# Minibinder variants against a Paucilactobacillus HTH domain

The binder covered a largely helical surface of an HTH cro/C1-type domain-containing protein from Paucilactobacillus, where hydrophobic side chains lay among polar and charged ones. Every structure here was computed, and every verdict on binding was a prediction from a modeled interface, with nothing measured.

Target sequence: MKLIFDATQLNQLFGKELQNKRKLHRLSTHELSAQLQKHYDISVSAMTISRVERGSVVSSDKLFAIARFLDINLNEFINYLPSADEKLK

Starting 64-residue minibinder: SPFSREEIVEVYASNLKELFEKLKERGYSEEEAREIVRGVLAEVKERFGLSQDMFEEILSEAFS

Predicted starting complex, target first:
Amino acid sequence: MKLIFDATQLNQLFGKELQNKRKLHRLSTHELSAQLQKHYDISVSAMTISRVERGSVVSSDKLFAIARFLDINLNEFINYLPSADEKLK
Amino acid sequence: SPFSREEIVEVYASNLKELFEKLKERGYSEEEAREIVRGVLAEVKERFGLSQDMFEEILSEAFS
């Protein structure tokens, strides 16, 4: 089975998960920006966070910081893959 | 960067090891699971500037 994600789909999935997790933490984009600066000394503006939520790319350090703070884990992408049972159908 | 190479490798490898194990639990063969995990990390590498050395190290640790 080959992976069906392309670059745009991966960024859009990450952006969606970022937004969901940010809202679960009850943070605005401005509040998340402040938390990243406070905890990791990394500058990610609220505007940049909003753009990432819509699928824009950011530098690897910013991406890693957001994922670490919001506890976003790559294993969660399994939810977008067909099960082995379904692939046989 | 406030994150060390070692921390980035450890976190991504841990995430992908979990994905690898979950794929096998869902009935994917070990070969299929490896290819899916490799594909996920390849997308991350391409977009977010992981070096080839880090890519290989992350996968090696994830499949260990």

Each variant was built on, and compared with, the parent: the best design up to that point. Replacements always refer to the binder.

## 1. p.Ile8Lys

The p.Ile8Lys replacement brought a large predicted loss and was dropped. Ile8, in the binder's first helix, had rested against target Phe64, whereas the variant could not be placed reliably. A charge was probably a poor fit beside that aromatic ring.

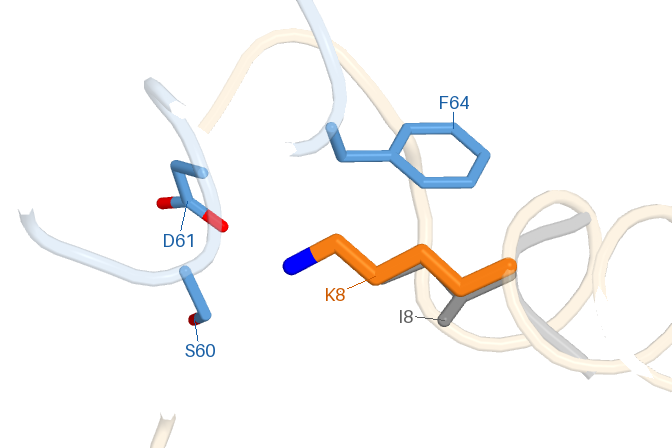
Binder p.Ile8Lys overlaid on the parent's pose, with the old side chain gray, the new one orange, and target Ser60, Asp61 and Phe64 blue. These views use one predicted model apiece and draw its polar contacts as dashes; the description keeps to bonds found in a majority of the models.

## 2. p.Pro2Ala, p.Leu19Arg, p.Ile36Ser

With p.Pro2Ala, p.Leu19Arg and p.Ile36Ser, predicted affinity was far lower, and the parent stayed. Binder Pro2 had touched target Tyr40 and Ile42, binder Leu19 had met target Asn75 and Ile78, and binder Ile36 had only grazed the surface. No dependable pose emerged. Each replacement removed nonpolar character, so any could have contributed.

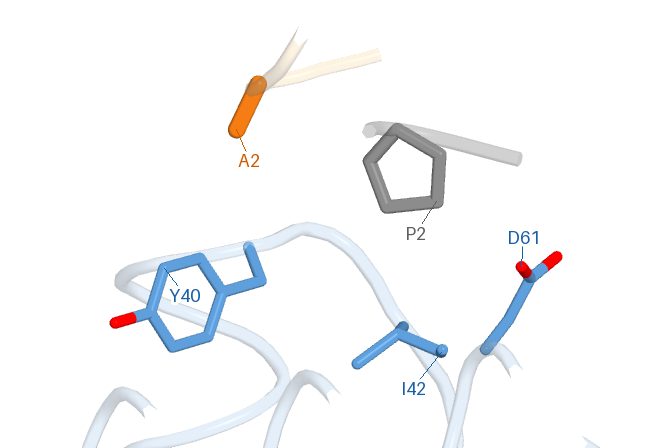
Binder p.Pro2Ala overlaid on the parent's pose near target Tyr40, Ile42 and Asp61.

## 3. p.Glu32Thr, p.Phe48Arg

Combining p.Glu32Thr and p.Phe48Arg caused a large predicted loss, so neither was kept. In the binder's second helix, Glu32 had formed a salt bridge with target Lys87, and Phe48 had leaned on target Leu63. Removing the charge pair or putting arginine against leucine could explain why the variant's placement was uncertain.

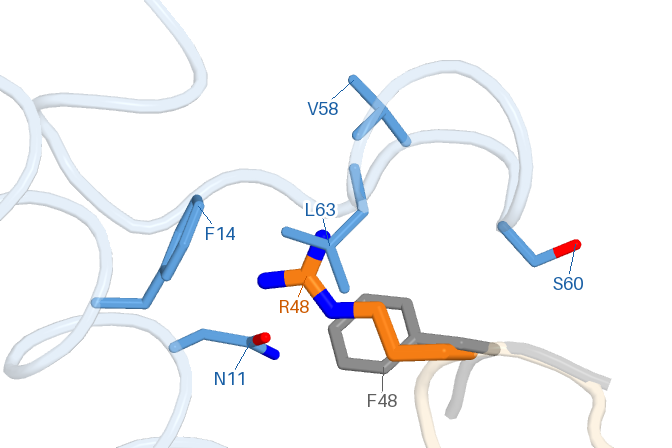
Binder p.Phe48Arg overlaid on the parent's pose near target Phe14, Ser60 and Leu63.

## 4. p.Val11Tyr, p.Arg26Ser, p.Gly27Val

Predicted affinity was lower with p.Val11Tyr, p.Arg26Ser and p.Gly27Val, and the parent stood. Binder Tyr11 kept target Phe64 and hydrogen-bonded to the target's Ile72 backbone, but lost Arg68. Binder Ser26 gave up arginine's hydrogen bonds to the backbone of target Ile78 and Leu81, while binder Val27 met target Ala84. The new contacts apparently did not compensate.

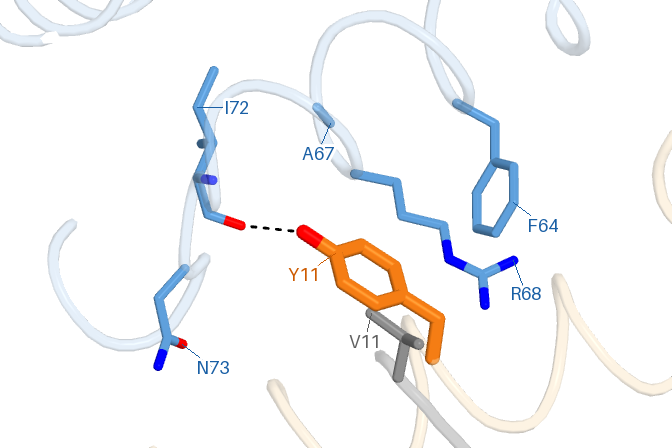
Binder p.Val11Tyr near target Phe64, Arg68 and Ile72.

## 5. p.Tyr12Phe, p.Asn15Gln, p.Glu43Met

Together, p.Tyr12Phe, p.Asn15Gln and p.Glu43Met produced a large predicted gain, making this variant the parent. Binder Phe12 retained tyrosine's contacts with target Phe64 and Leu74. The longer binder Gln15 traded a hydrogen bond to target Asn73 for one to the Ile72 backbone, keeping that to the Leu74 backbone.

In the second helix, binder Glu43 had touched only target Leu10, whereas Met43 also reached Asn11, Phe14 and Phe77. Methionine plausibly suited this mostly hydrophobic patch better than a carboxylate, although the contributions were not separated.

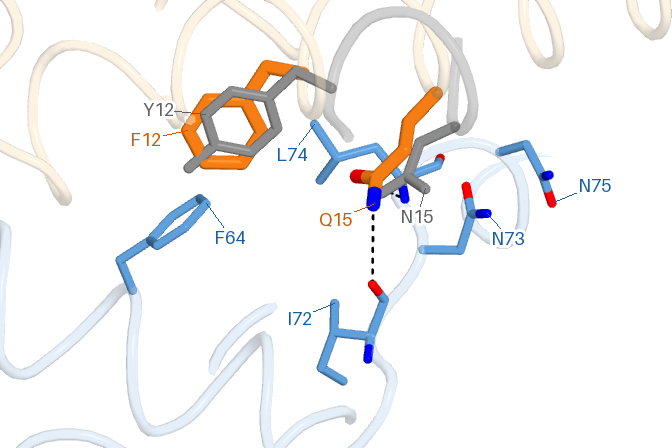
Binder p.Asn15Gln and p.Tyr12Phe near target Phe64, Ile72, Asn73 and Leu74.

## 6. p.Ile8Met, p.Gly39Ala

A predicted gain followed p.Ile8Met and p.Gly39Ala, and both were carried forward. Binder Met8 kept target Phe64 and added Ser60, offering reach without lysine's charge. Binder Ala39, like glycine, only brushed target Leu10, but may have steadied the second helix. Either could have been responsible.

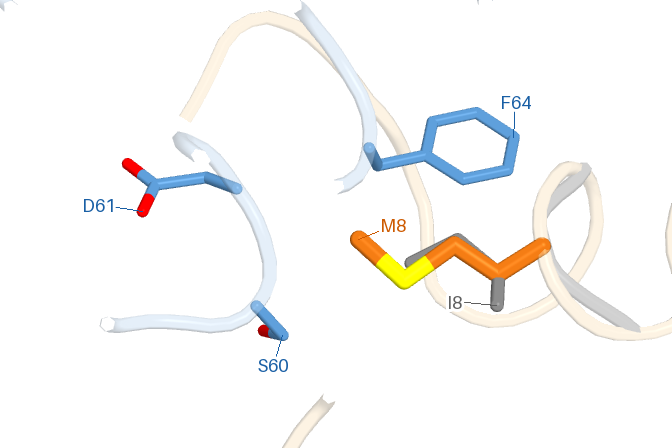
Binder p.Ile8Met near target Ser60, Asp61 and Phe64.

## 7. p.Val11Phe, p.Leu16Met

The variant carrying p.Val11Phe and p.Leu16Met had much lower predicted affinity and was set aside. Binder Phe11 added target Ile72 to valine's contacts, and binder Met16 stayed against target Leu74. However, binder Glu18 and Lys22 lost hydrogen bonds to target Asn73 and Asn75, respectively. The bulky ring may have nudged the first helix, though methionine could also have contributed.

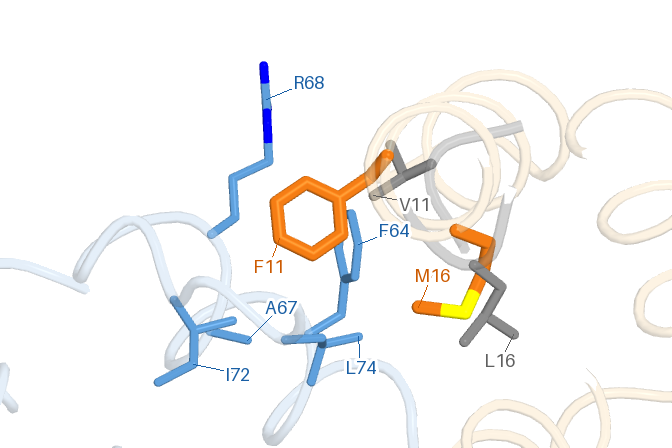
Binder p.Val11Phe and p.Leu16Met near target Phe64, Arg68, Ile72 and Leu74.

## 8. p.Gly49Leu

Predicted affinity was higher with p.Gly49Leu, which gave the new parent. Glycine, in the loop after the binder's second helix, had made no lasting contact, whereas leucine settled against target Val57. This hydrophobic pairing likely helped, even though binder Glu7 lost its salt bridge with target Arg68.

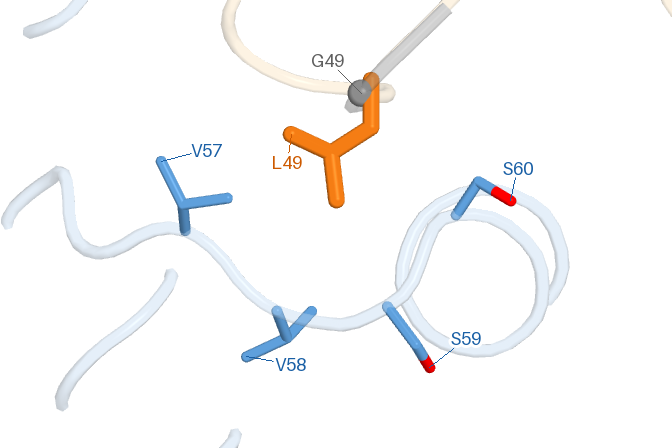
Binder p.Gly49Leu near target Val57, Val58, Ser59 and Ser60.

## 9. p.Leu19Phe

The p.Leu19Phe replacement left predicted affinity essentially unchanged, so leucine remained. The ring preserved contacts with target Asn75, Phe77 and Ile78 and extended to Leu81. The site seemed to have room for a larger hydrophobe without rewarding it.

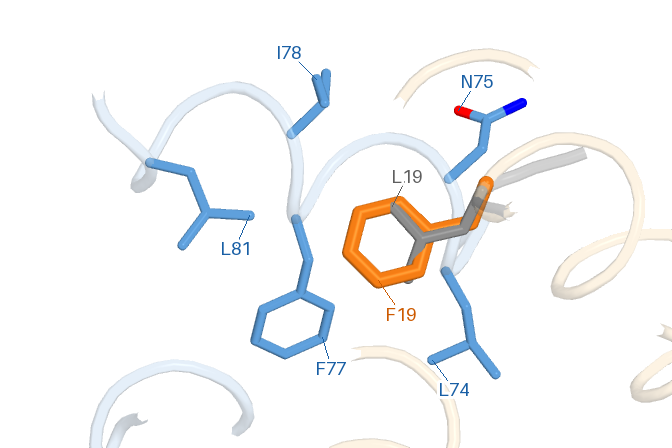
Binder p.Leu19Phe near target Asn75, Phe77, Ile78 and Leu81.

## 10. p.Gln15Leu

On its own, p.Gln15Leu led to a large predicted loss and was discarded. Leucine still lay against target Asn73 and Leu74, but could not reproduce glutamine's hydrogen bonds to the target's Ile72 and Leu74 backbone. Binder Glu18 also lost its bond to target Asn73. This stretch of backbone appeared to need a polar partner.

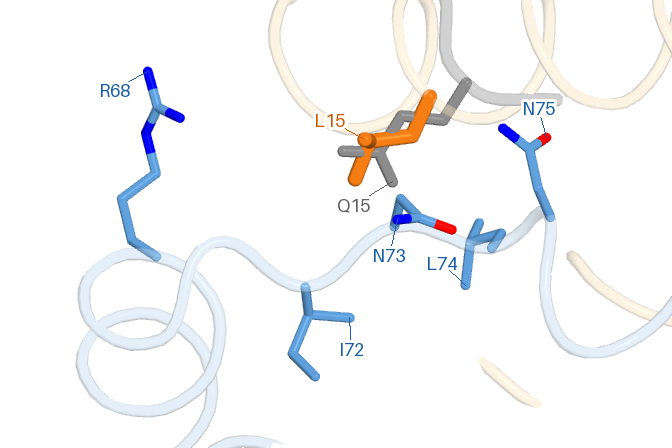
Binder p.Gln15Leu near target Ile72, Asn73 and Leu74.

## 11. p.Phe3Tyr, p.Leu19Met

Pairing p.Phe3Tyr with p.Leu19Met left predicted affinity far lower, and the parent was retained. In the binder's opening loop, Tyr3 kept target Tyr40, Phe64 and Ala65 and added Arg68. Binder Met19 and Lys22 both lost target Ile78, and binder Arg26 lost its bond to the target's Leu81 backbone. Looser packing there was a possible cause, as was the added hydroxyl.

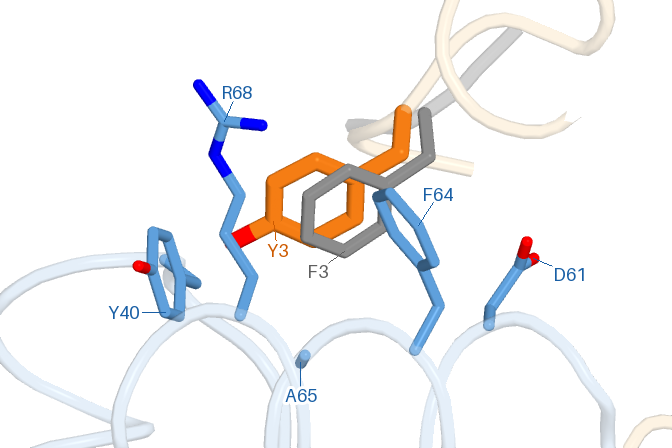
Binder p.Phe3Tyr near target Tyr40, Phe64, Ala65 and Arg68.

## 12. p.Pro2Lys, p.Leu23Lys

A predicted loss came with p.Pro2Lys and p.Leu23Lys, and neither was adopted. The lysines hydrogen-bonded to the backbone of target His39 and Leu88, respectively, but binder position 23 gave up leucine's hydrophobic contact with target Ile78. The pose shifted, and binder Gln15 lost its bond to target Ile72. The new peripheral bonds seemingly did not offset these central losses.

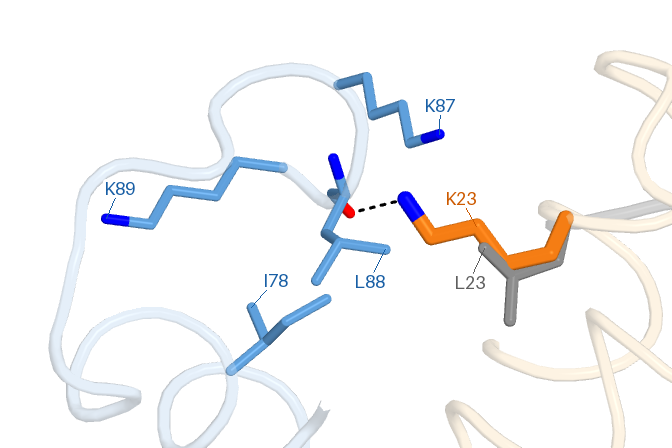
Binder p.Leu23Lys near target Ile78, Lys87 and Leu88, with the parent overlaid on the new pose.

## 13. p.Phe12His

Introducing p.Phe12His lowered predicted affinity, so phenylalanine stayed. Binder Phe12 had spanned target Phe64 and Leu74, while histidine reached only Phe64. The smaller, more polar ring probably covered this patch less well, and a restored salt bridge between binder Glu7 and target Arg68 did not rescue it.

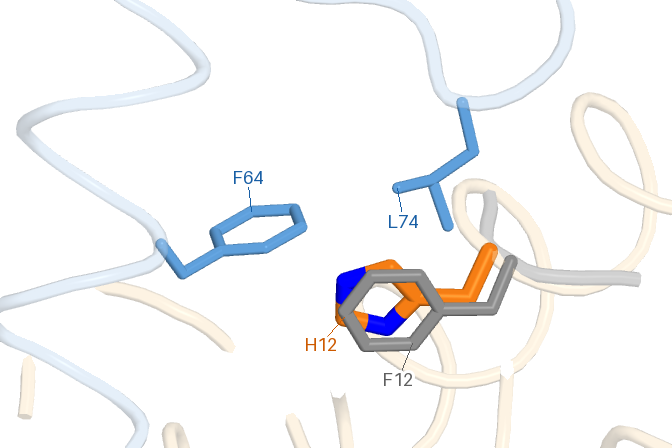
Binder p.Phe12His near target Phe64 and Leu74.

## 14. p.Glu35Ser

Predicted affinity stayed about level with p.Glu35Ser, which was not carried forward. Glu35, in the binder's second helix, had only skimmed target Leu3, and serine made no persistent contact. Little appeared to depend on this edge position.

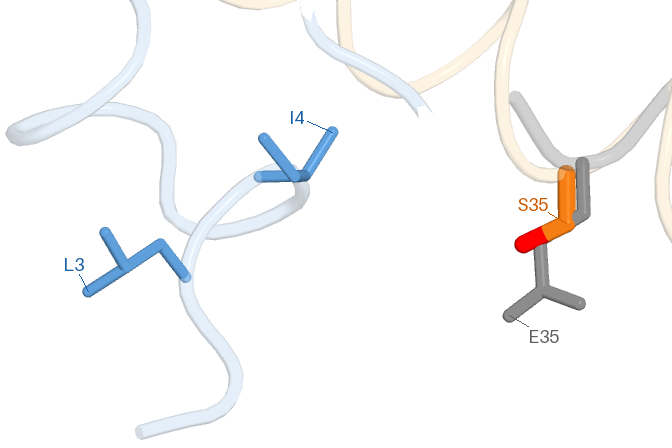
Binder p.Glu35Ser near target Leu3 and Ile4.

## 15. p.Tyr28His, p.Glu35Asp, p.Phe48Leu

The set of p.Tyr28His, p.Glu35Asp and p.Phe48Leu gave a large predicted loss and was rejected. Binder His28 met target Ala84 in place of tyrosine's partners Met1, Pro82 and Lys87. Binder Leu48 kept target Leu63 and gained Ser60, but lost Phe14 and Phe64. Binder Asp35 stayed marginal. Shrinking either aromatic side chain could have accounted for the result.

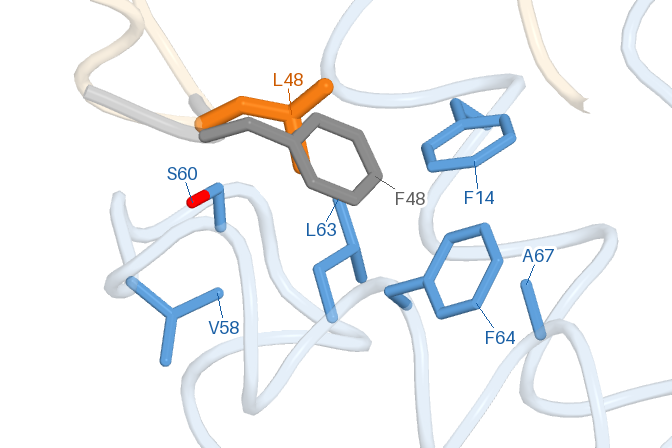
Binder p.Phe48Leu near target Phe14, Ser60, Leu63 and Phe64.

## 16. p.Glu18Asp, p.Lys22Phe

With p.Glu18Asp and p.Lys22Phe, predicted affinity was lower, and the parent remained. The shorter binder Asp18 lost glutamate's hydrogen bonds to target Asn73 and Asn75. Binder Phe22 still touched target Asn75 and Ile78 but lacked lysine's bond to Asn75. Contact without hydrogen bonding seemed insufficient for these amides.

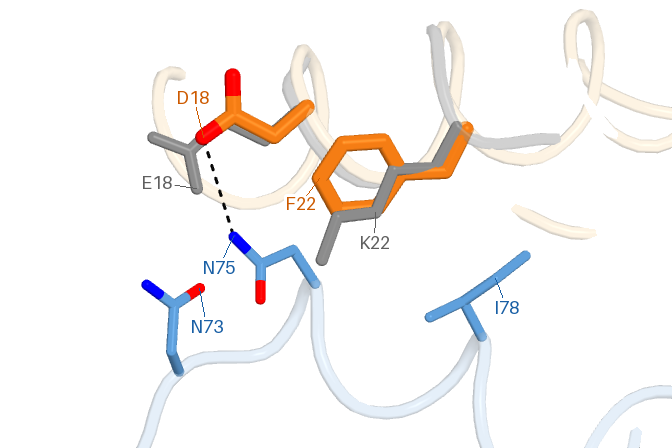
Binder p.Lys22Phe and p.Glu18Asp near target Asn73, Asn75 and Ile78.

## The resulting design

Variant 8 was the best overall, with a confidently modeled interface and a large predicted gain over the start. It carried p.Ile8Met, p.Tyr12Phe, p.Asn15Gln, p.Gly39Ala, p.Glu43Met and p.Gly49Leu.

Final sequence: SPFSREEMVEVFASQLKELFEKLKERGYSEEEAREIVRAVLAMVKERFLLSQDMFEEILSEAFS

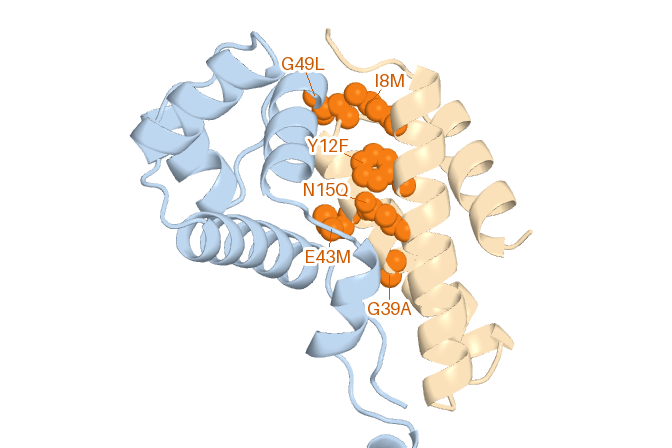
The final complex, with the target pale blue, the binder pale orange and the side chains that differ from the start as orange spheres.

## What the predictions favored

The predictions favored hydrophobic coverage flanking a hydrogen-bonded center. Binder Met8 and Phe12 covered target Phe64, Phe12 also reached Leu74, and binder Leu49 paired with target Val57. Binder Gln15 supplied the polar side chain for the target's Ile72 and Leu74 backbone. Leucine or phenylalanine served at binder position 19, against target Phe77 and Ile78.

Evidence from combined replacements was less certain. It favored binder Met43 and Phe48 around target Phe14, binder Leu23 against target Ile78, and a compact binder Val11. It also supported long polar side chains at binder positions 18, 22 and 26, facing target Asn73, Asn75 and the backbone of Ile78 and Leu81, with binder Tyr28 and Glu32 near target Lys87.

The predictions argued against charged or polar residues on the hydrophobic patches, against removing the central hydrogen bonds, and against adding bulk or peripheral contacts at their expense.